Student: A tryptophan sits on a helix at this site on 3'3'-cGAMP-specific phosphodiesterase 3 (HD-GYP domain) from Vibrio cholerae serotype O1. I have a series of nanobody variants against it, with residues numbered sequentially along each chain rather than by an antibody scheme.

The target: DDAYLECIVTAFGKIVDAKSPYTAGHSERVAVYTDLIARQLAISDADRIWLRRAALLHDIGKLGVSNAILDKPGKLDEAEWRAVQAHAAYTEQILYKLSPFKTLARMAGAHHEKLDGTGYPRGVNGDEISLMTRIITTADIFDALSAERPYRAAMPIDKALAIMEENLHTAIDPECFAALKKALNLLPDEYTQLPH

The starting nanobody: EVQLVESGGGVVQPGGSLRLSCAASGFILSTNNDYWYRQAAGIERELIASIKSDGTTDYVDSVKGRFTISRDNSENTMYLQMNSLRAEDTGLYYCASKEPIRVVFYEIYVTYWGQGTLVTVSS

Backbone model:
């Protein structure tokens, strides 16, 4: 039932984030941003439940990637970059085999596909990337830019949004980005300091 | 610590020449797509020349044949050679560099901008 599914999703999200000390809270923050965007886009309550689950599980494929790569303090070489890209395909494979989450597999595994067709794992064109995936991608990039990194302090939200704006129509869906900005402006002042 | 600094602007007569420089620090120009823009008074900033990481150059029609963009990788500096200058070339000239960065597992772009150098073409 739904209570059981929520326990499983929460547990897996925590396991994924615990794999690296630098990803604490990442899946939960992405799920929060995803839901904020979805509300602005008037996504149905039923679809938002599954979207949140996809966001919490989107990086489950990281469990198949070496910590030597995930925790590397510097730039990845091309072989390491190719190895880390496998997490998207692993996410789809893992979720496809988990019966209650099978319908999330493509959505969650496609979160690194780009609207201009230069993404991974399949390199699909923007027409083949669902709105739900585009929401997750927008939330994921926002967290990637704004959260504290081992070699970079947390980026101010204004700077993160400016960088995202440069990447509209390539990596980021403009409607999802507009929805994110609107949601952030509606948060109470204490929430404009969301965890980095 | 990332910085682009333009220089070489000044006053020049119509038909004259200027060479603008754009020195980069904190990042490498040659791995980026690099650009020159100009902004005349009351007009939006306009792209006028580009040089891609692979060395490919491109120009807006109004400067083709008169302006040349180039890059000296050993000096981490980009140039704009401006010949046959006209009054309408007057404006504030900016360099910009568009860096592909990998953030977590995304490849996205960030653009760095200079502060601008003034070019005035007048008799």

Tutor: None of these binders has been made or assayed, so every structure and outcome here is a computed prediction.

Student: The first round is in the binder's CDR3 loop. Does R102Y make it stick better?

Tutor: No, predicted binding is worse. The arginine forms a salt bridge with target E78 and rests against that tryptophan, W81. Tyrosine keeps the W81 contact but has no charge to pair with E78, which probably outweighs the extra packing that binder F105 picks up.

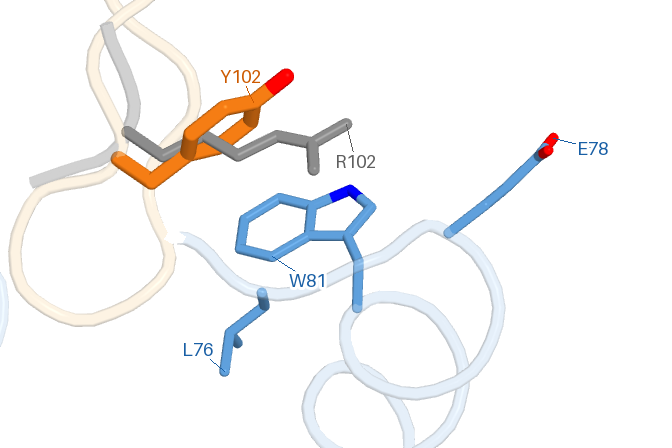
R102Y is shown with the old side chain in gray, the new one in orange, and target L76, E78 and W81 in blue. These views use one predicted model apiece and draw its polar contacts as dashes; only those that persist from model to model count as bonds in the text.

Student: Does R102W hold the target more firmly than the running best?

Tutor: No, less firmly in the prediction. Tryptophan cannot form the salt bridge either, but the modelled complex is too uncertain to show its contacts.

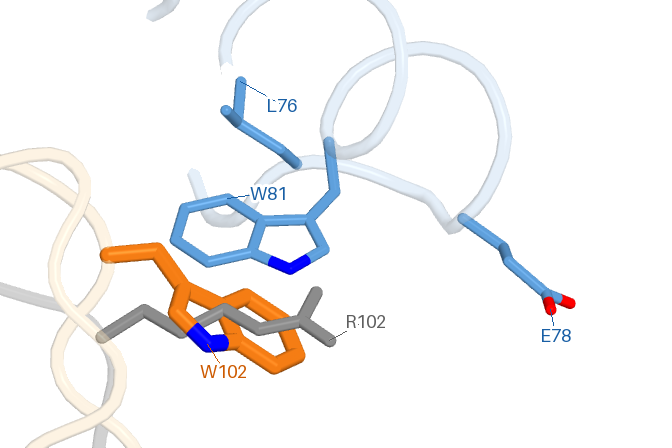
R102W is shown with target L76, E78 and W81.

Student: Would binding be better or worse after R102L?

Tutor: Far worse, as computed, and no reliable pose emerges. Leucine offers neither a charge for target E78 nor a flat face for W81, which may be why it fares worse than the aromatics.

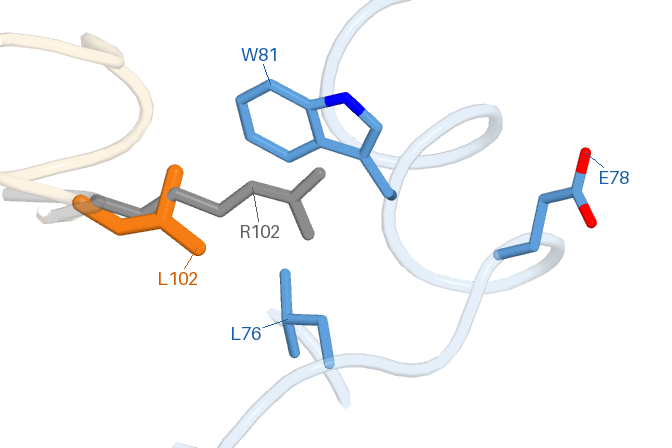
R102L is shown with target L76, E78 and W81.

Student: Does Y106K help or hurt?

Tutor: It is predicted to hurt. The tyrosine lies against target H112, D140 and I141, hydrogen bonding to D140 and the backbone of H111. Lysine could in principle pair with an aspartate, but probably cannot replace the ring's fit. Its own placement is unresolved.

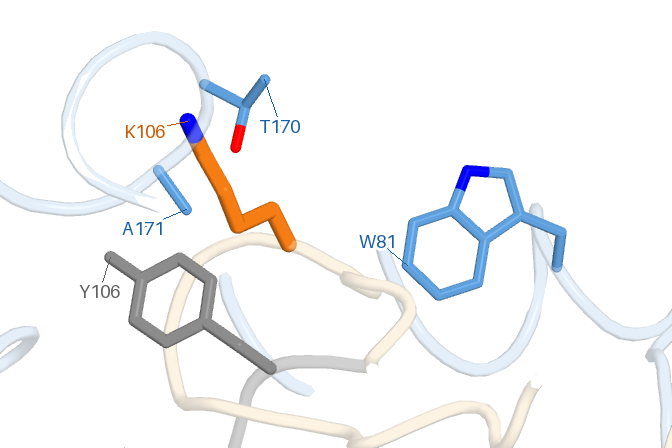
Y106K is shown with target W81, T170 and A171, with the old binder laid onto the new pose.

Student: Does F105R improve binding?

Tutor: No, it weakens modelled binding. The phenylalanine nestles among target K62, L70, V84 and H87, while its backbone hydrogen bonds to H112 and Y120. There is no trustworthy structure for the arginine, but burying a charge in that partly greasy pocket is likely costly.

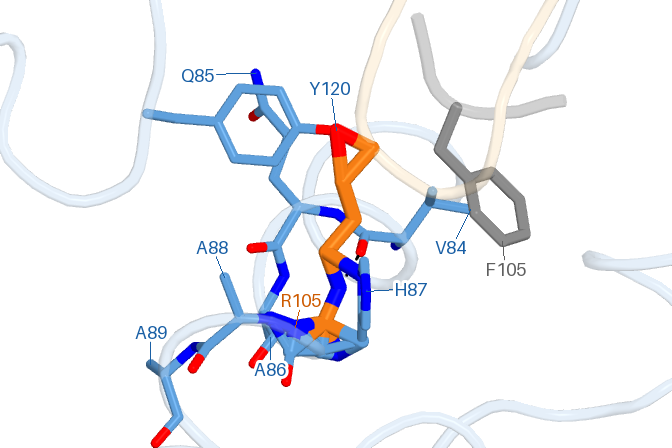
F105R is shown with target residues V84 through A89 and Y120.

Student: Is the target held more firmly with I108L?

Tutor: Yes, more firmly, by prediction. Isoleucine touches target L145 and N167; leucine keeps both and also reaches I141. Moving the branch one carbon outward seems to suit this hydrophobic patch. The I108L design becomes the running best.

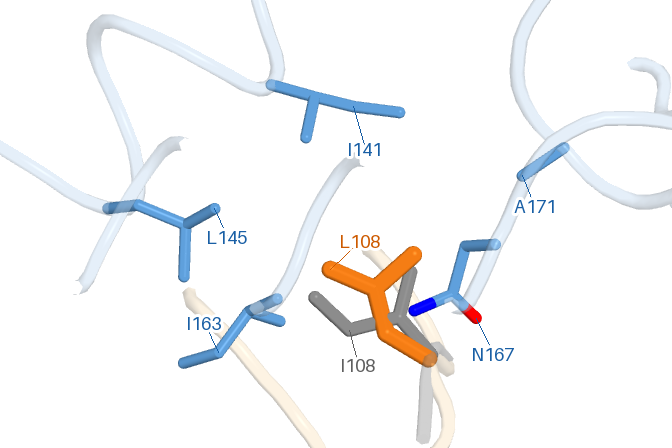
I108L is shown with target I141, L145, I163, N167 and A171.

Student: Better or worse after adding V110K?

Tutor: Neither, predicted binding is similar. Valine sits against target I163, whereas lysine only grazes E166, and binder E107 gains contact with target W81. These small changes may cancel. The running best keeps valine.

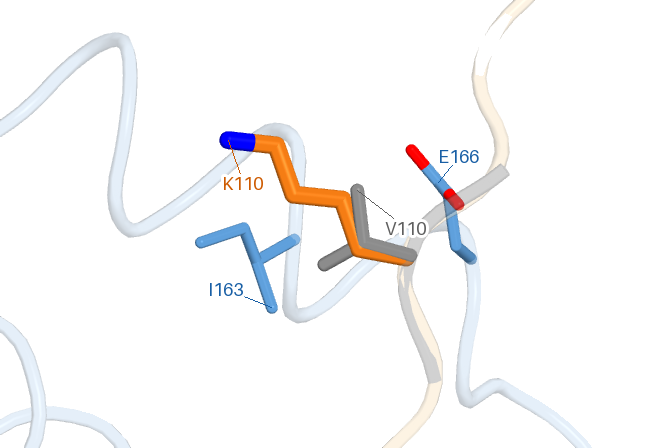
V110K is shown with target I163 and E166.

Student: Does F105I help or hurt?

Tutor: It hurts computed binding. Isoleucine keeps target V84 and H87 and leans on W81 and H112, but loses K62, L70 and both backbone hydrogen bonds. Other contacts along the loop shift too. Since a smaller hydrophobic residue also falls short, the pocket seems to prefer the ring's size and shape.

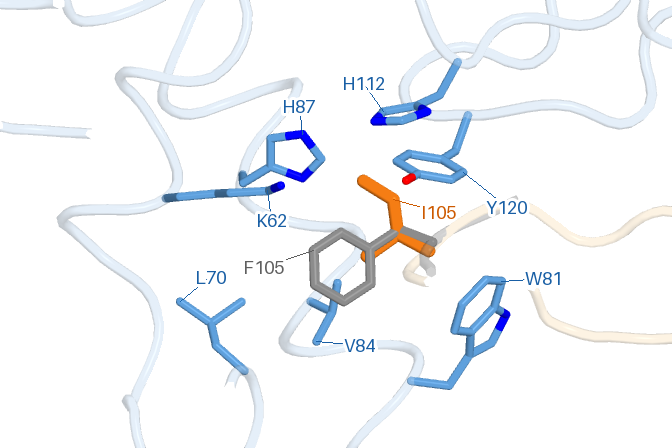
F105I is shown with target K62, L70, W81, V84, H87, H112 and Y120.

Student: Does R102T make the binder stick better?

Tutor: No, it is expected to bind far worse, and the complex cannot be placed with confidence. Threonine is short and neutral, so it presumably gives up the target's E78 and struggles to cover W81.

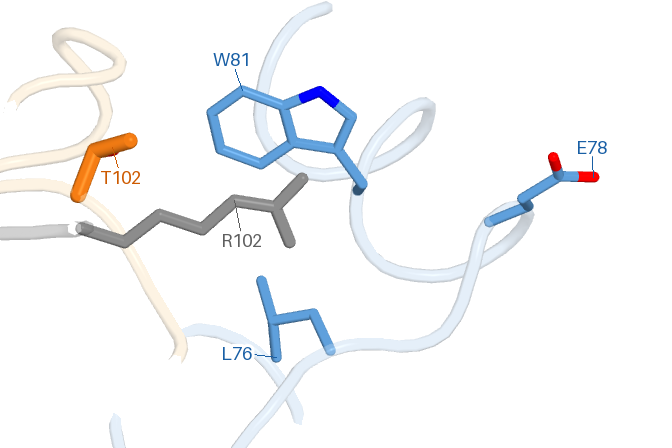
R102T is shown with target L76, E78 and W81.

Student: With I108L now in place, does R102Y give a firmer hold?

Tutor: No, the predicted hold is again weaker. Tyrosine touches target K75 and W81, but the E78 salt bridge is gone, and binder V104, Y106 and V110 lose contacts as well. Arginine's advantage in both backgrounds suggests that the charge pair matters.

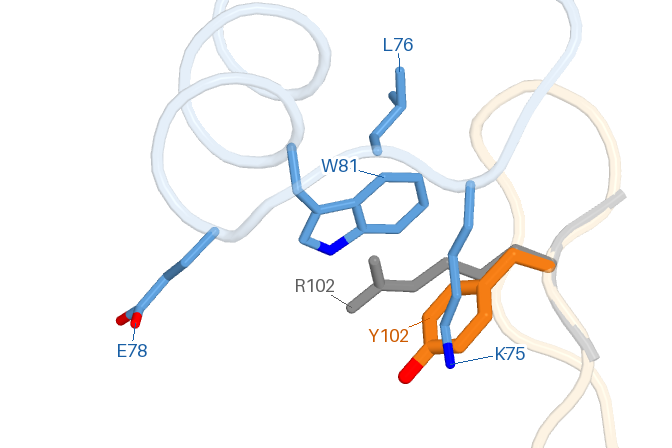
R102Y is shown with target K75, L76, E78 and W81.

Student: Would V104D bind better or worse?

Tutor: Better, according to the prediction. Valine simply rests against target A144 and R149. Aspartate keeps those contacts, adds a salt bridge to R149, and hydrogen bonds to Y151 through both backbone and side chain. Binder F105 and Y106 also pack more extensively. The gain plausibly comes from giving the target's arginine and tyrosine a polar partner. The running best is now V104D+I108L.

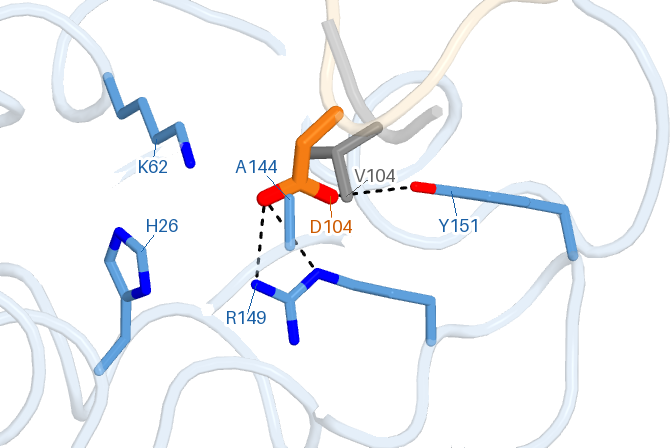
V104D is shown with target H26, K62, A144, R149 and Y151.

Student: Does I101K help or hurt?

Tutor: It hurts in the model. Isoleucine only brushes target I163, and lysine finds no lasting partner. Binder D104 loses its side-chain hydrogen bond to target Y151, so the cost may be indirect, through the loop's shape.

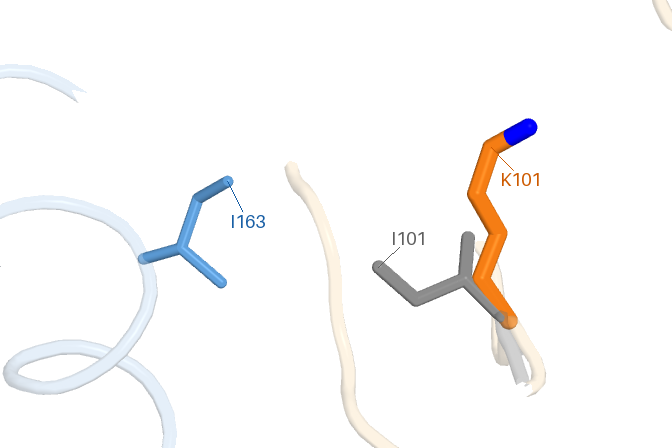
I101K is shown with target I163.

Student: Does Y109P improve binding?

Tutor: No, predicted binding is far worse, with no dependable pose. The tyrosine's backbone hydrogen bonds to target N167. Proline has no amide hydrogen and restricts the backbone, so it could break that bond or bend the loop.

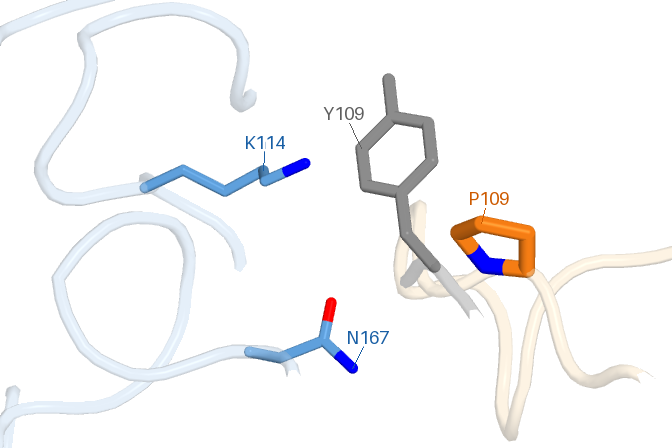
Y109P is shown with target K114 and N167.

Student: Does T111E leave the target more firmly bound?

Tutor: No, less firmly, as modelled. Threonine hydrogen bonds to target E166 through both backbone and side chain. Glutamate keeps the backbone bond but replaces the hydroxyl with a negative charge close to E166, and the two likely repel.

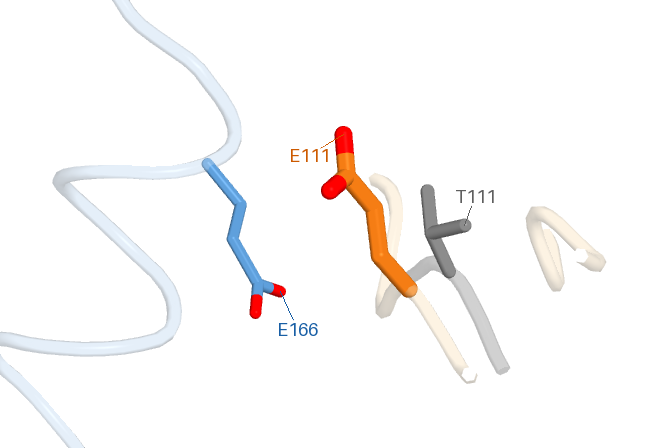
T111E is shown with target E166.

Student: Better or worse after L108S?

Tutor: Far worse, the prediction says. In the running best, leucine lies against target I141 and N167. The serine variant has no well-defined pose, but such a small polar side chain would probably leave the hydrophobic patch uncovered.

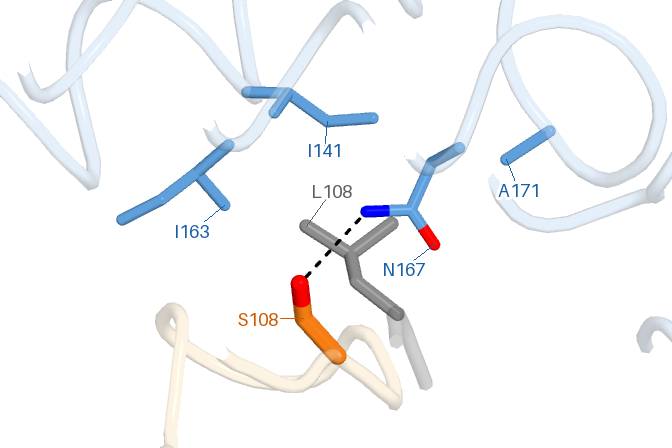
L108S is shown with target I141, I163, N167 and A171.

Student: Does P100L help or hurt?

Tutor: It helps predicted binding, and the mutation joins the running best. Neither residue touches the target consistently, so direct contacts do not explain the gain. Binder L108 regains target L145, a contact that has lapsed along the way; perhaps removing proline lets the loop settle differently.

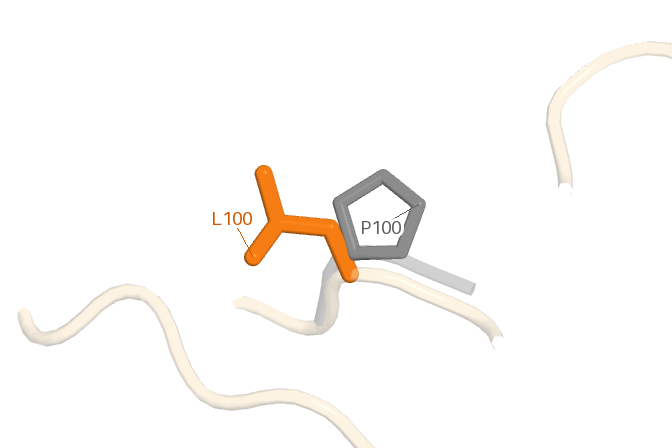
P100L is shown with no target residue close enough to be drawn.

Student: Which design comes out best overall?

Tutor: P100L+V104D+I108L. It is predicted to bind far better than the start, though confidence in its modelled interface is only moderate.

Its sequence: EVQLVESGGGVVQPGGSLRLSCAASGFILSTNNDYWYRQAAGIERELIASIKSDGTTDYVDSVKGRFTISRDNSENTMYLQMNSLRAEDTGLYYCASKELIRVDFYELYVTYWGQGTLVTVSS

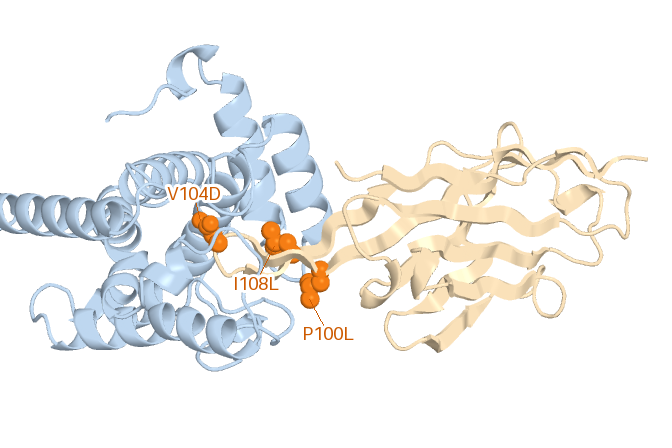
The whole final complex is shown with the target in pale blue, the binder in pale orange, and the side chains of P100L+V104D+I108L as orange spheres.

Student: So what does this target want from a binder?

Tutor: The predictions favor a CDR3 that combines matched charges with well-fitted hydrophobic groups. Binder R102 pairs with target E78 and lies on W81, while binder D104 engages target R149 and Y151. Binder F105 fills the pocket around target L70 and V84, and binder Y106 supplies both a ring and a hydroxyl near target H112 and D140. Leucine at binder position 108 suits target I141 and L145. Further along, binder Y109 and T111 hydrogen bond to target N167 and E166, respectively.

Away from the core, the predictions prefer leucine to proline at binder position 100 and tolerate lysine at 110. They argue against neutral replacements at 102, giving up the rings at 105 and 106, lysine at 101, a small polar residue at 108, proline at 109 and a negative charge at 111.